# Single changes to a minibinder against an NADH:ubiquinone oxidoreductase domain protein

The target was the NADH:ubiquinone oxidoreductase 30kDa subunit domain-containing protein from Candidatus Bipolaricaulota.

Target sequence: MTADQVTRALTAAVPGLQPELRPRKVGVRSPVEVPELWVEVPREGLVPAVAALKAEGPLHISVISGRDVGEKIELLYHFAVGYGTPGGEVTVTLRVTVSKADPVLPSICGLLPGAETTEREKIEFLGVSFTGIPSTAHVFLPDDFPGHPWRKDDPETAKLVNRLVEWEGKDA

Starting binder: GRVRRKERRYRRRRDILIRLAREPDPDEYQYKFLEKSIVYLIRLGRKRAGLSSRLARLHDEFLESVYEVVPDEVYERIMRNV

Predicted starting complex, target first:
């Protein structure tokens, strides 16, 4: 599996994408640089892009990372295409942004069931909605934890993280 | 029963935090959440380690993983607050 093969699959599936090969530093104690195919994908292109990656070979998602970037929420979908094959794998990151006024993305669980937990994290941390997700229950925060602590327009909720021990003590 | 539920919740939270700590580009807001959540989970693991050998092992593994995935100054700050 090569970065050129994956680039062609992505651009065929979502015309106008401009995948870029970047070095990514991995590790803290003994960091190494690995190549990463980086591509910005519009919301409407997310499911087609993931389907195209899956069609190229075994597809693994490690995590969706995300952050509040002001008026928008940024999500980074971290994939390995060709995972566990002798031909090698390609590291792919899809960058998707959504407006805080309409923070809705399609779930990719229909293509990759293993994405559910990391999608649910972004619901509870950032208030993103994933259409078609099997469950929206919390995976990390207490069930009755208010708000979305990664939202920068909700700093009081972020401060409540200091009190998580008190919340869990009630479950003893 | 209840101990097994605590074991599953602890493992899930541990796995989430370690995955987040390995990913690039957390901003200050997210990083403060991550550090505080790691402190929280270390405290919870210490409080609950006596309930089962599995919880004690999960706690020990978490401490080792945190050391490996965060920079030295962050690790020192975390350990001062546990």
């Amino acid at each position: 599996m090569t970065a050129d093969q994956v680039t062609r699959a992505l651009t065929a599936a979502v015309p106008g994408l401009q995948p870029e090969l970047r070095p990514r530093k991995v590790g803290v104690r003994s960091p190494v640089e690995v190549p990463e195919l980086w591509v910005e994908v519009p919301r409407e292109g997310l499911v087609p892009a993931v389907a195209a990656l899956k069609a190229e070979g075994p597809l693994h998602i490690s995590v969706i990372s995300g952050r509040d970037v002001g008026e928008k929420i940024e999500l980074l979908y971290h994939f390995a295409v060709g995972y566990g094959t002798p031909g090698g794998e390609v590291t792919v990151t899809l960058r998707v942004t959504v407006s805080k006024a309409d923070p809705v993305l399609p779930s990719i669980c229909g293509l990759l069931p293993g994405a559910e937990t990391t999608e649910r994290e972004k619901i509870e941390f950032l208030g993103v909605s994933f259409t078609g997700i099997p469950s929206t229950a919390h995976v990390f925060l207490p069930d009755d934890f208010p708000g979305h602590p990664w939202r920068k327009d909700d700093p009081e909720t972020a401060k409540l993280v200091n009190r998580l021990v008190e919340w869990e003590g009630k479950d003893a | 029963g209840r101990v097994r539920r605590k074991e599953r919740r602890y493992r899930r939270r541990r796995d989430i935090l370690i995955r987040l700590a390995r990913e690039p580009d957390p901003d200050e807001y997210q990083y403060k959440f991550l550090e505080k959540s790691i402190v929280y989970l270390i405290r919870l693991g210490r409080k609950r380690a006596g309930l089962s050998s599995r919880l004690a092992r999960l706690h020990d593994e978490f401490l080792e993983s945190v050391y490996e995935v965060v920079p030295d100054e962050v690790y020192e700050r975390i350990m001062r607050n546990v």

All structures and outcomes here were predicted by a model, and none was tested experimentally.

## Round 1

S37->Y, in the binder's second helix, left predicted affinity about the same. Serine had touched only target F140. Tyrosine hydrogen-bonded to that residue's backbone and reached target L141, P142 and L164. However, binder R9 and R13 lost their salt bridges to target E168, which may have cancelled the gain. Serine stayed.

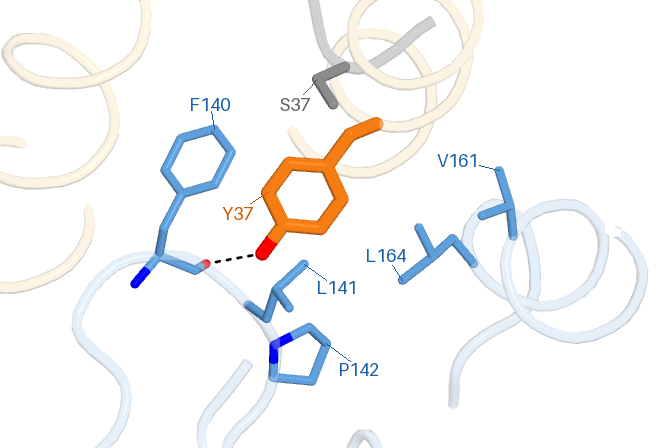
S37->Y beside target F140, L141, P142 and L164, with the old side chain gray, the new one orange and target residues blue. Here and below, any dashes link polar atoms that lie close in one sampled model; some don't hold up in repeat predictions, and the text doesn't count them.

## Round 2

With R13->E in the first helix, predicted affinity decreased. Arginine had rested against target F140, hydrogen-bonded to its backbone and formed a salt bridge with target E168. Glutamate still touched F140 but made neither polar interaction, as expected of an acidic side chain with no donor group. The change was dropped.

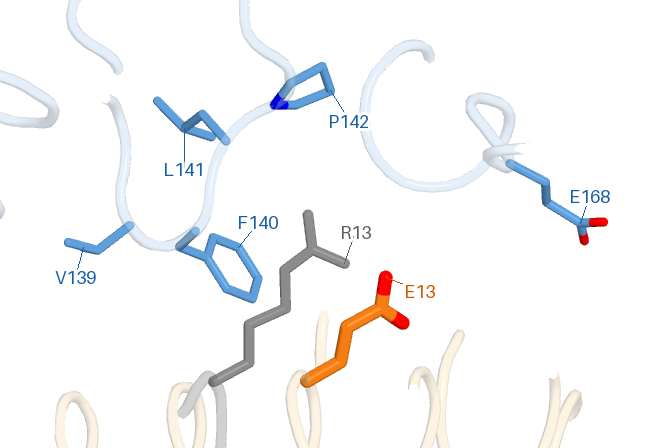
R13->E with target V139, F140 and E168.

## Round 3

F33->W, in the second helix, made no real difference to predicted affinity and was set aside. Tryptophan kept phenylalanine's contacts with target F125, F140, P149, W150 and V161, trading L141 for A158. This hydrophobic patch apparently accepted either aromatic ring.

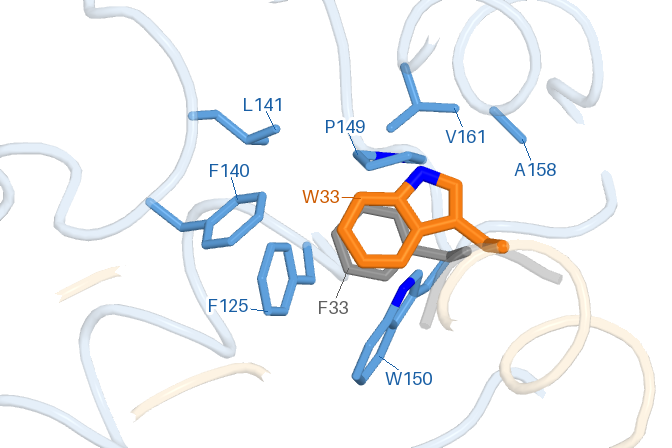
F33->W among target F125, F140, P149, W150 and A158.

## Round 4

After Q30->A in the second helix, the design was about as likely to bind, by the model. Alanine stayed against target W150 but gave up glutamine's contact with target R67 and its hydrogen bond to the backbone of target G66. Those interactions seemed dispensable in this design, though glutamine was retained.

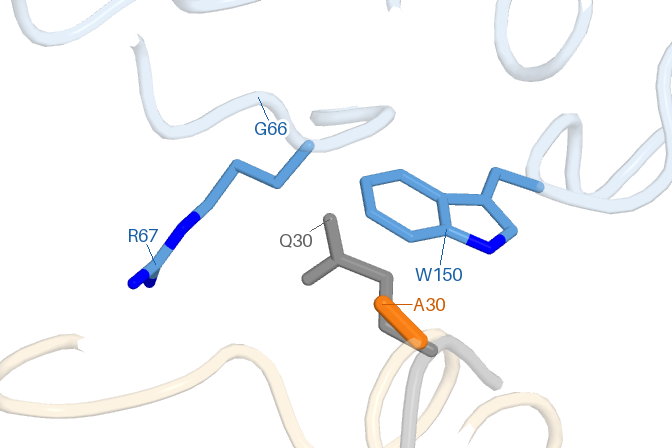
Q30->A near target G66, R67 and W150.

## Round 5

R13->A decreased predicted affinity sharply and was discarded. Alanine had no lasting contact with the target, so the packing against target F140 disappeared along with the backbone hydrogen bond and the bridge to target E168. A methyl group was probably too short to reach any of them.

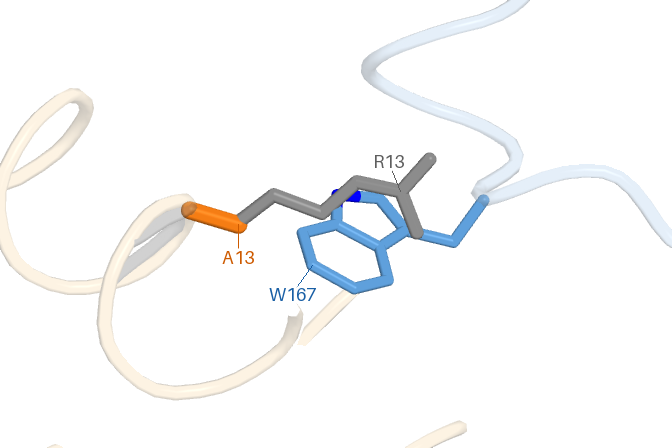
R13->A near target W167, with the old binder laid onto the new pose.

## Round 6

The model rated the design less likely to bind with R13->N, so arginine stayed. Like glutamate, asparagine touched target F140 without bonding to its backbone or pairing with target E168. Since asparagine is neutral, charge repulsion was unlikely to be the whole explanation for losses at this position.

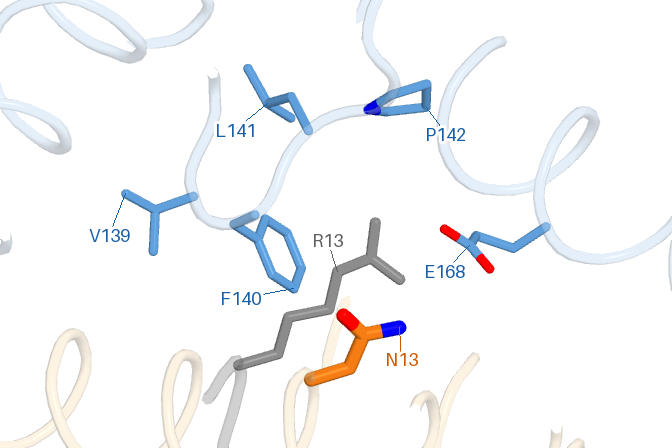
R13->N alongside target F140, P142 and E168.

## Round 7

Predicted affinity held roughly steady with I16->R in the first helix. Isoleucine had lain against target E121, V139 and F140. Arginine kept the latter two and hydrogen-bonded to the V139 backbone as the binder moved on the target. Its flexible stem may have stood in for isoleucine. The change was not adopted.

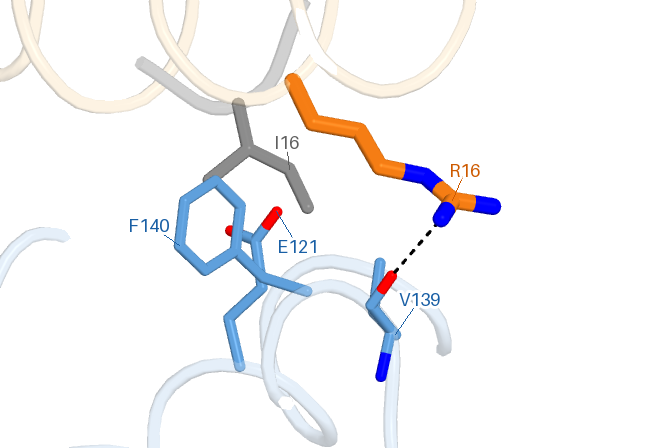
I16->R with target E121, V139 and F140.

## Round 8

R13->F brought a large decrease in predicted affinity and was rejected. The ring touched only target E168, with no salt bridge and none of arginine's hold on target F140. Both replacements that lost F140 entirely fared worse than the two that kept touching it, suggesting that this contact mattered alongside arginine's polar bonds.

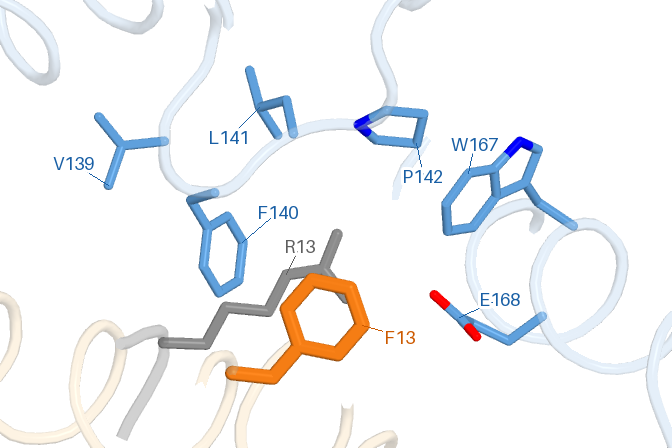
R13->F near target F140, W167 and E168.

## Round 9

R48->M, in the second helix, left predicted affinity essentially unchanged. Arginine had only grazed target E168, and methionine found no consistent partner, so there was probably little to lose. The starting binder remained the best design so far.

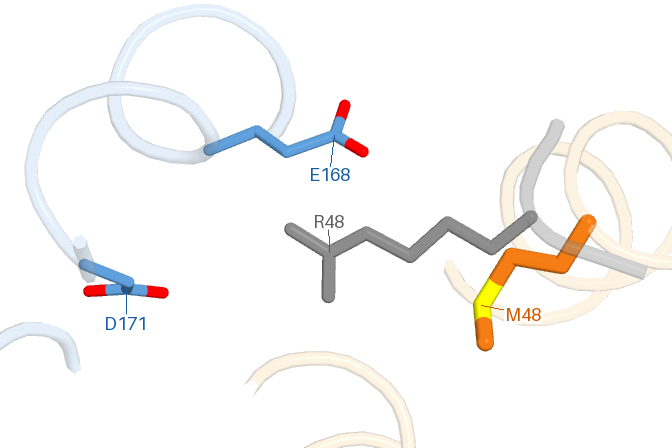
R48->M beside target E168 and D171.

## Round 10

With P26->H, in the loop between the first two helices, predicted affinity increased. Proline had made no persistent contact, whereas histidine lay against target W150. Binder L20 also gained contacts with target E121, F125 and F140, and binder R12 no longer sat near the like-charged target R120. The benefit could have come from the new ring contact, a freer loop or these nearby adjustments. This became the best design so far.

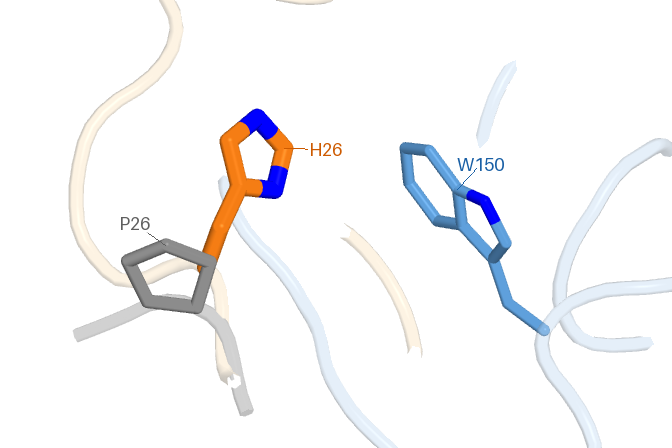
P26->H next to target W150.

## Round 11

E23->R, in the same loop, made the design more likely to bind, by the model. Glutamate had paired with target K122 but sat close to the negative target E121. With the binder repositioned, arginine kept the contact with target V63, bridged to target E36 and hydrogen-bonded to target H78. These gains plausibly outweighed its closeness to the positive target R24. Binder R13 meanwhile switched its salt bridge from target E168 to D171. The change was carried forward with H26.

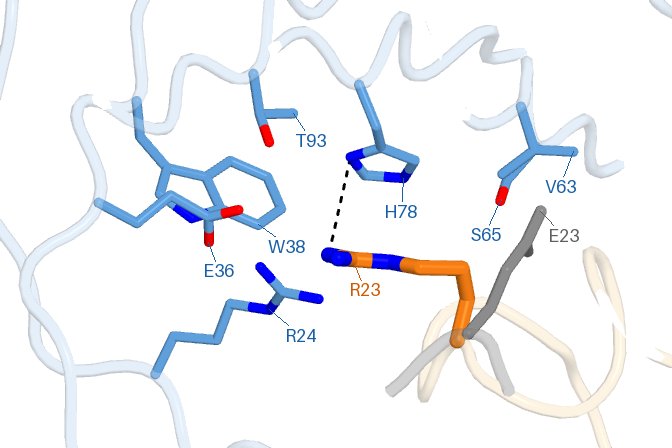
E23->R among target R24, E36, V63 and H78, with the old binder laid onto the new pose.

## Round 12

Q30->Y caused a steep decrease in predicted affinity, and glutamine was kept. Tyrosine touched target W150 but lost the backbone bond to target G66 and the contact with target R67. Alanine had shed the same interactions harmlessly, so either the bulky ring fitted poorly or those interactions had become more important in the newer design.

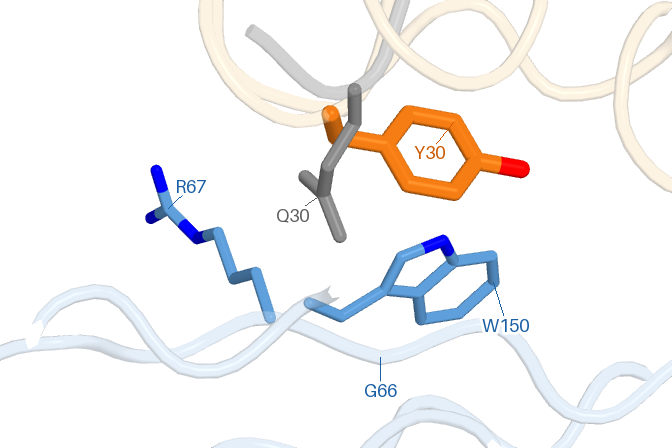
Q30->Y with target G66, R67 and W150.

## Round 13

By the model, I16->F left the design much less likely to bind. Phenylalanine traded isoleucine's contacts with target T117 and V139 for F125 and W150, and binder R23 lost its bridge to target E36. A rigid ring may have unsettled a site where flexible arginine, tried in the starting binder, had preserved the V139 contact. Isoleucine stayed.

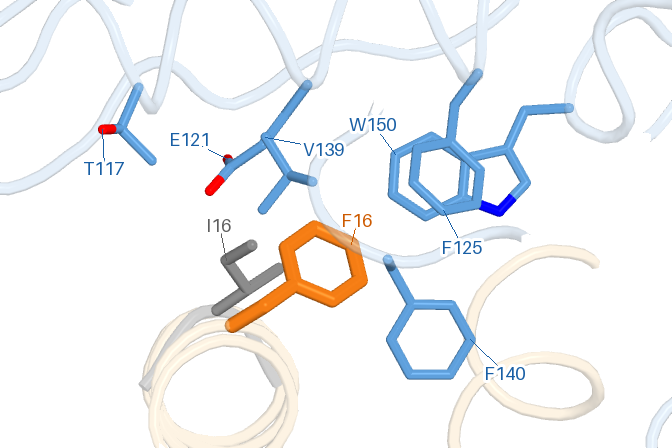
I16->F among target T117, F125, V139, F140 and W150.

## Round 14

Predicted affinity decreased greatly with F33->Q, which was discarded. Phenylalanine had nestled among target F125, F140, P149 and W150, while glutamine reached only W150 and K159. The binder shifted, and its R13 lost the hydrogen bond to target F140. Given the earlier tolerance of tryptophan, this patch appeared to need a large hydrophobic ring.

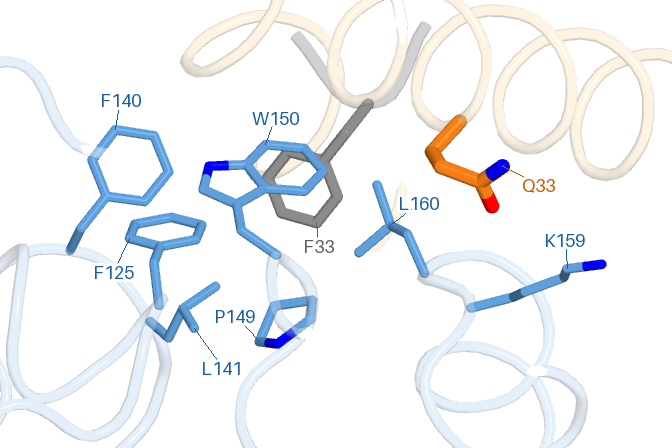
F33->Q with target F125, F140, P149, W150 and K159.

## Round 15

L34->I, in the second helix, decreased predicted affinity and was not kept. Both side chains touched target W150, so their own contacts did not explain the result. Elsewhere, binder R13 and R48 lost their polar bonds to target D171, with R13 returning to target E168. Branching nearer the backbone may have altered how the helix sat.

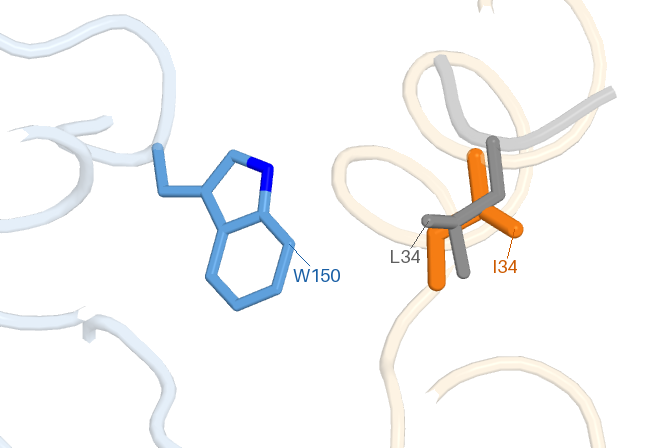
L34->I beside target W150.

## Round 16

D25->L, in the loop after the first helix, made binding far less likely in the model and was dropped. Aspartate had hydrogen-bonded to target S65 and H78 and touched target L76. Leucine, whose side chain cannot form such bonds, merely brushed target R67, and binder L34 lost contact with target W150. The aspartate probably anchored the loop.

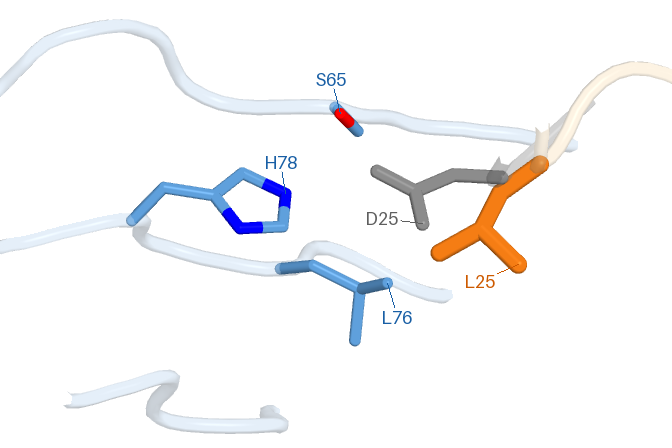
D25->L near target S65, L76 and H78.

## The final design and what the target wants

The best design overall carried P26->H and E23->R. Its predicted affinity was far higher than the starting binder's, and its interface was modelled with confidence.

Final binder: GRVRRKERRYRRRRDILIRLARRPDHDEYQYKFLEKSIVYLIRLGRKRAGLSSRLARLHDEFLESVYEVVPDEVYERIMRNV

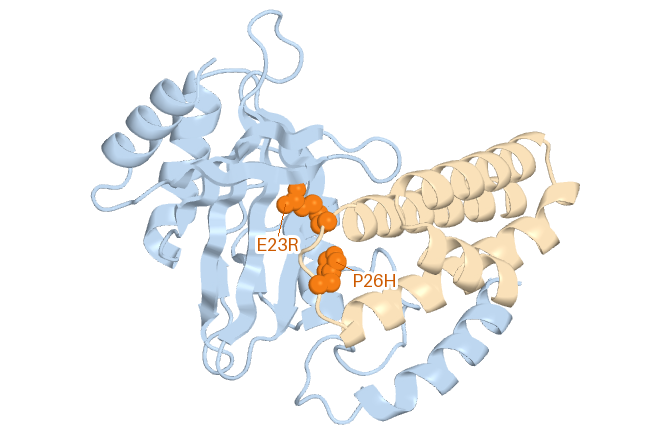
The whole final complex, with the target pale blue, the binder pale orange and the side chains changed by P26->H and E23->R as orange spheres.

The predictions favored a hydrophobic center over target F125, V139, F140 and W150. On the binder, that meant an aromatic ring at 33, leucine at 34 and isoleucine at 16, where arginine was also tolerated in the starting design. Position 13 did best with arginine, which could bond to the backbone of target F140 while pairing with target E168 or D171.

In the binder's loop, the predictions favored arginine at 23, facing target E36 and H78, and aspartate at 25, bonding to target S65 and H78. Histidine was preferred to proline at 26, although its contact with target W150 did not persist in the final complex.

By the model, the changes to avoid were replacing binder R13, placing a bulky ring at 16 or 30, making 33 polar, making 25 hydrophobic and using isoleucine at 34. Extra contacts alone, such as those of tyrosine at 37, did not ensure higher predicted affinity.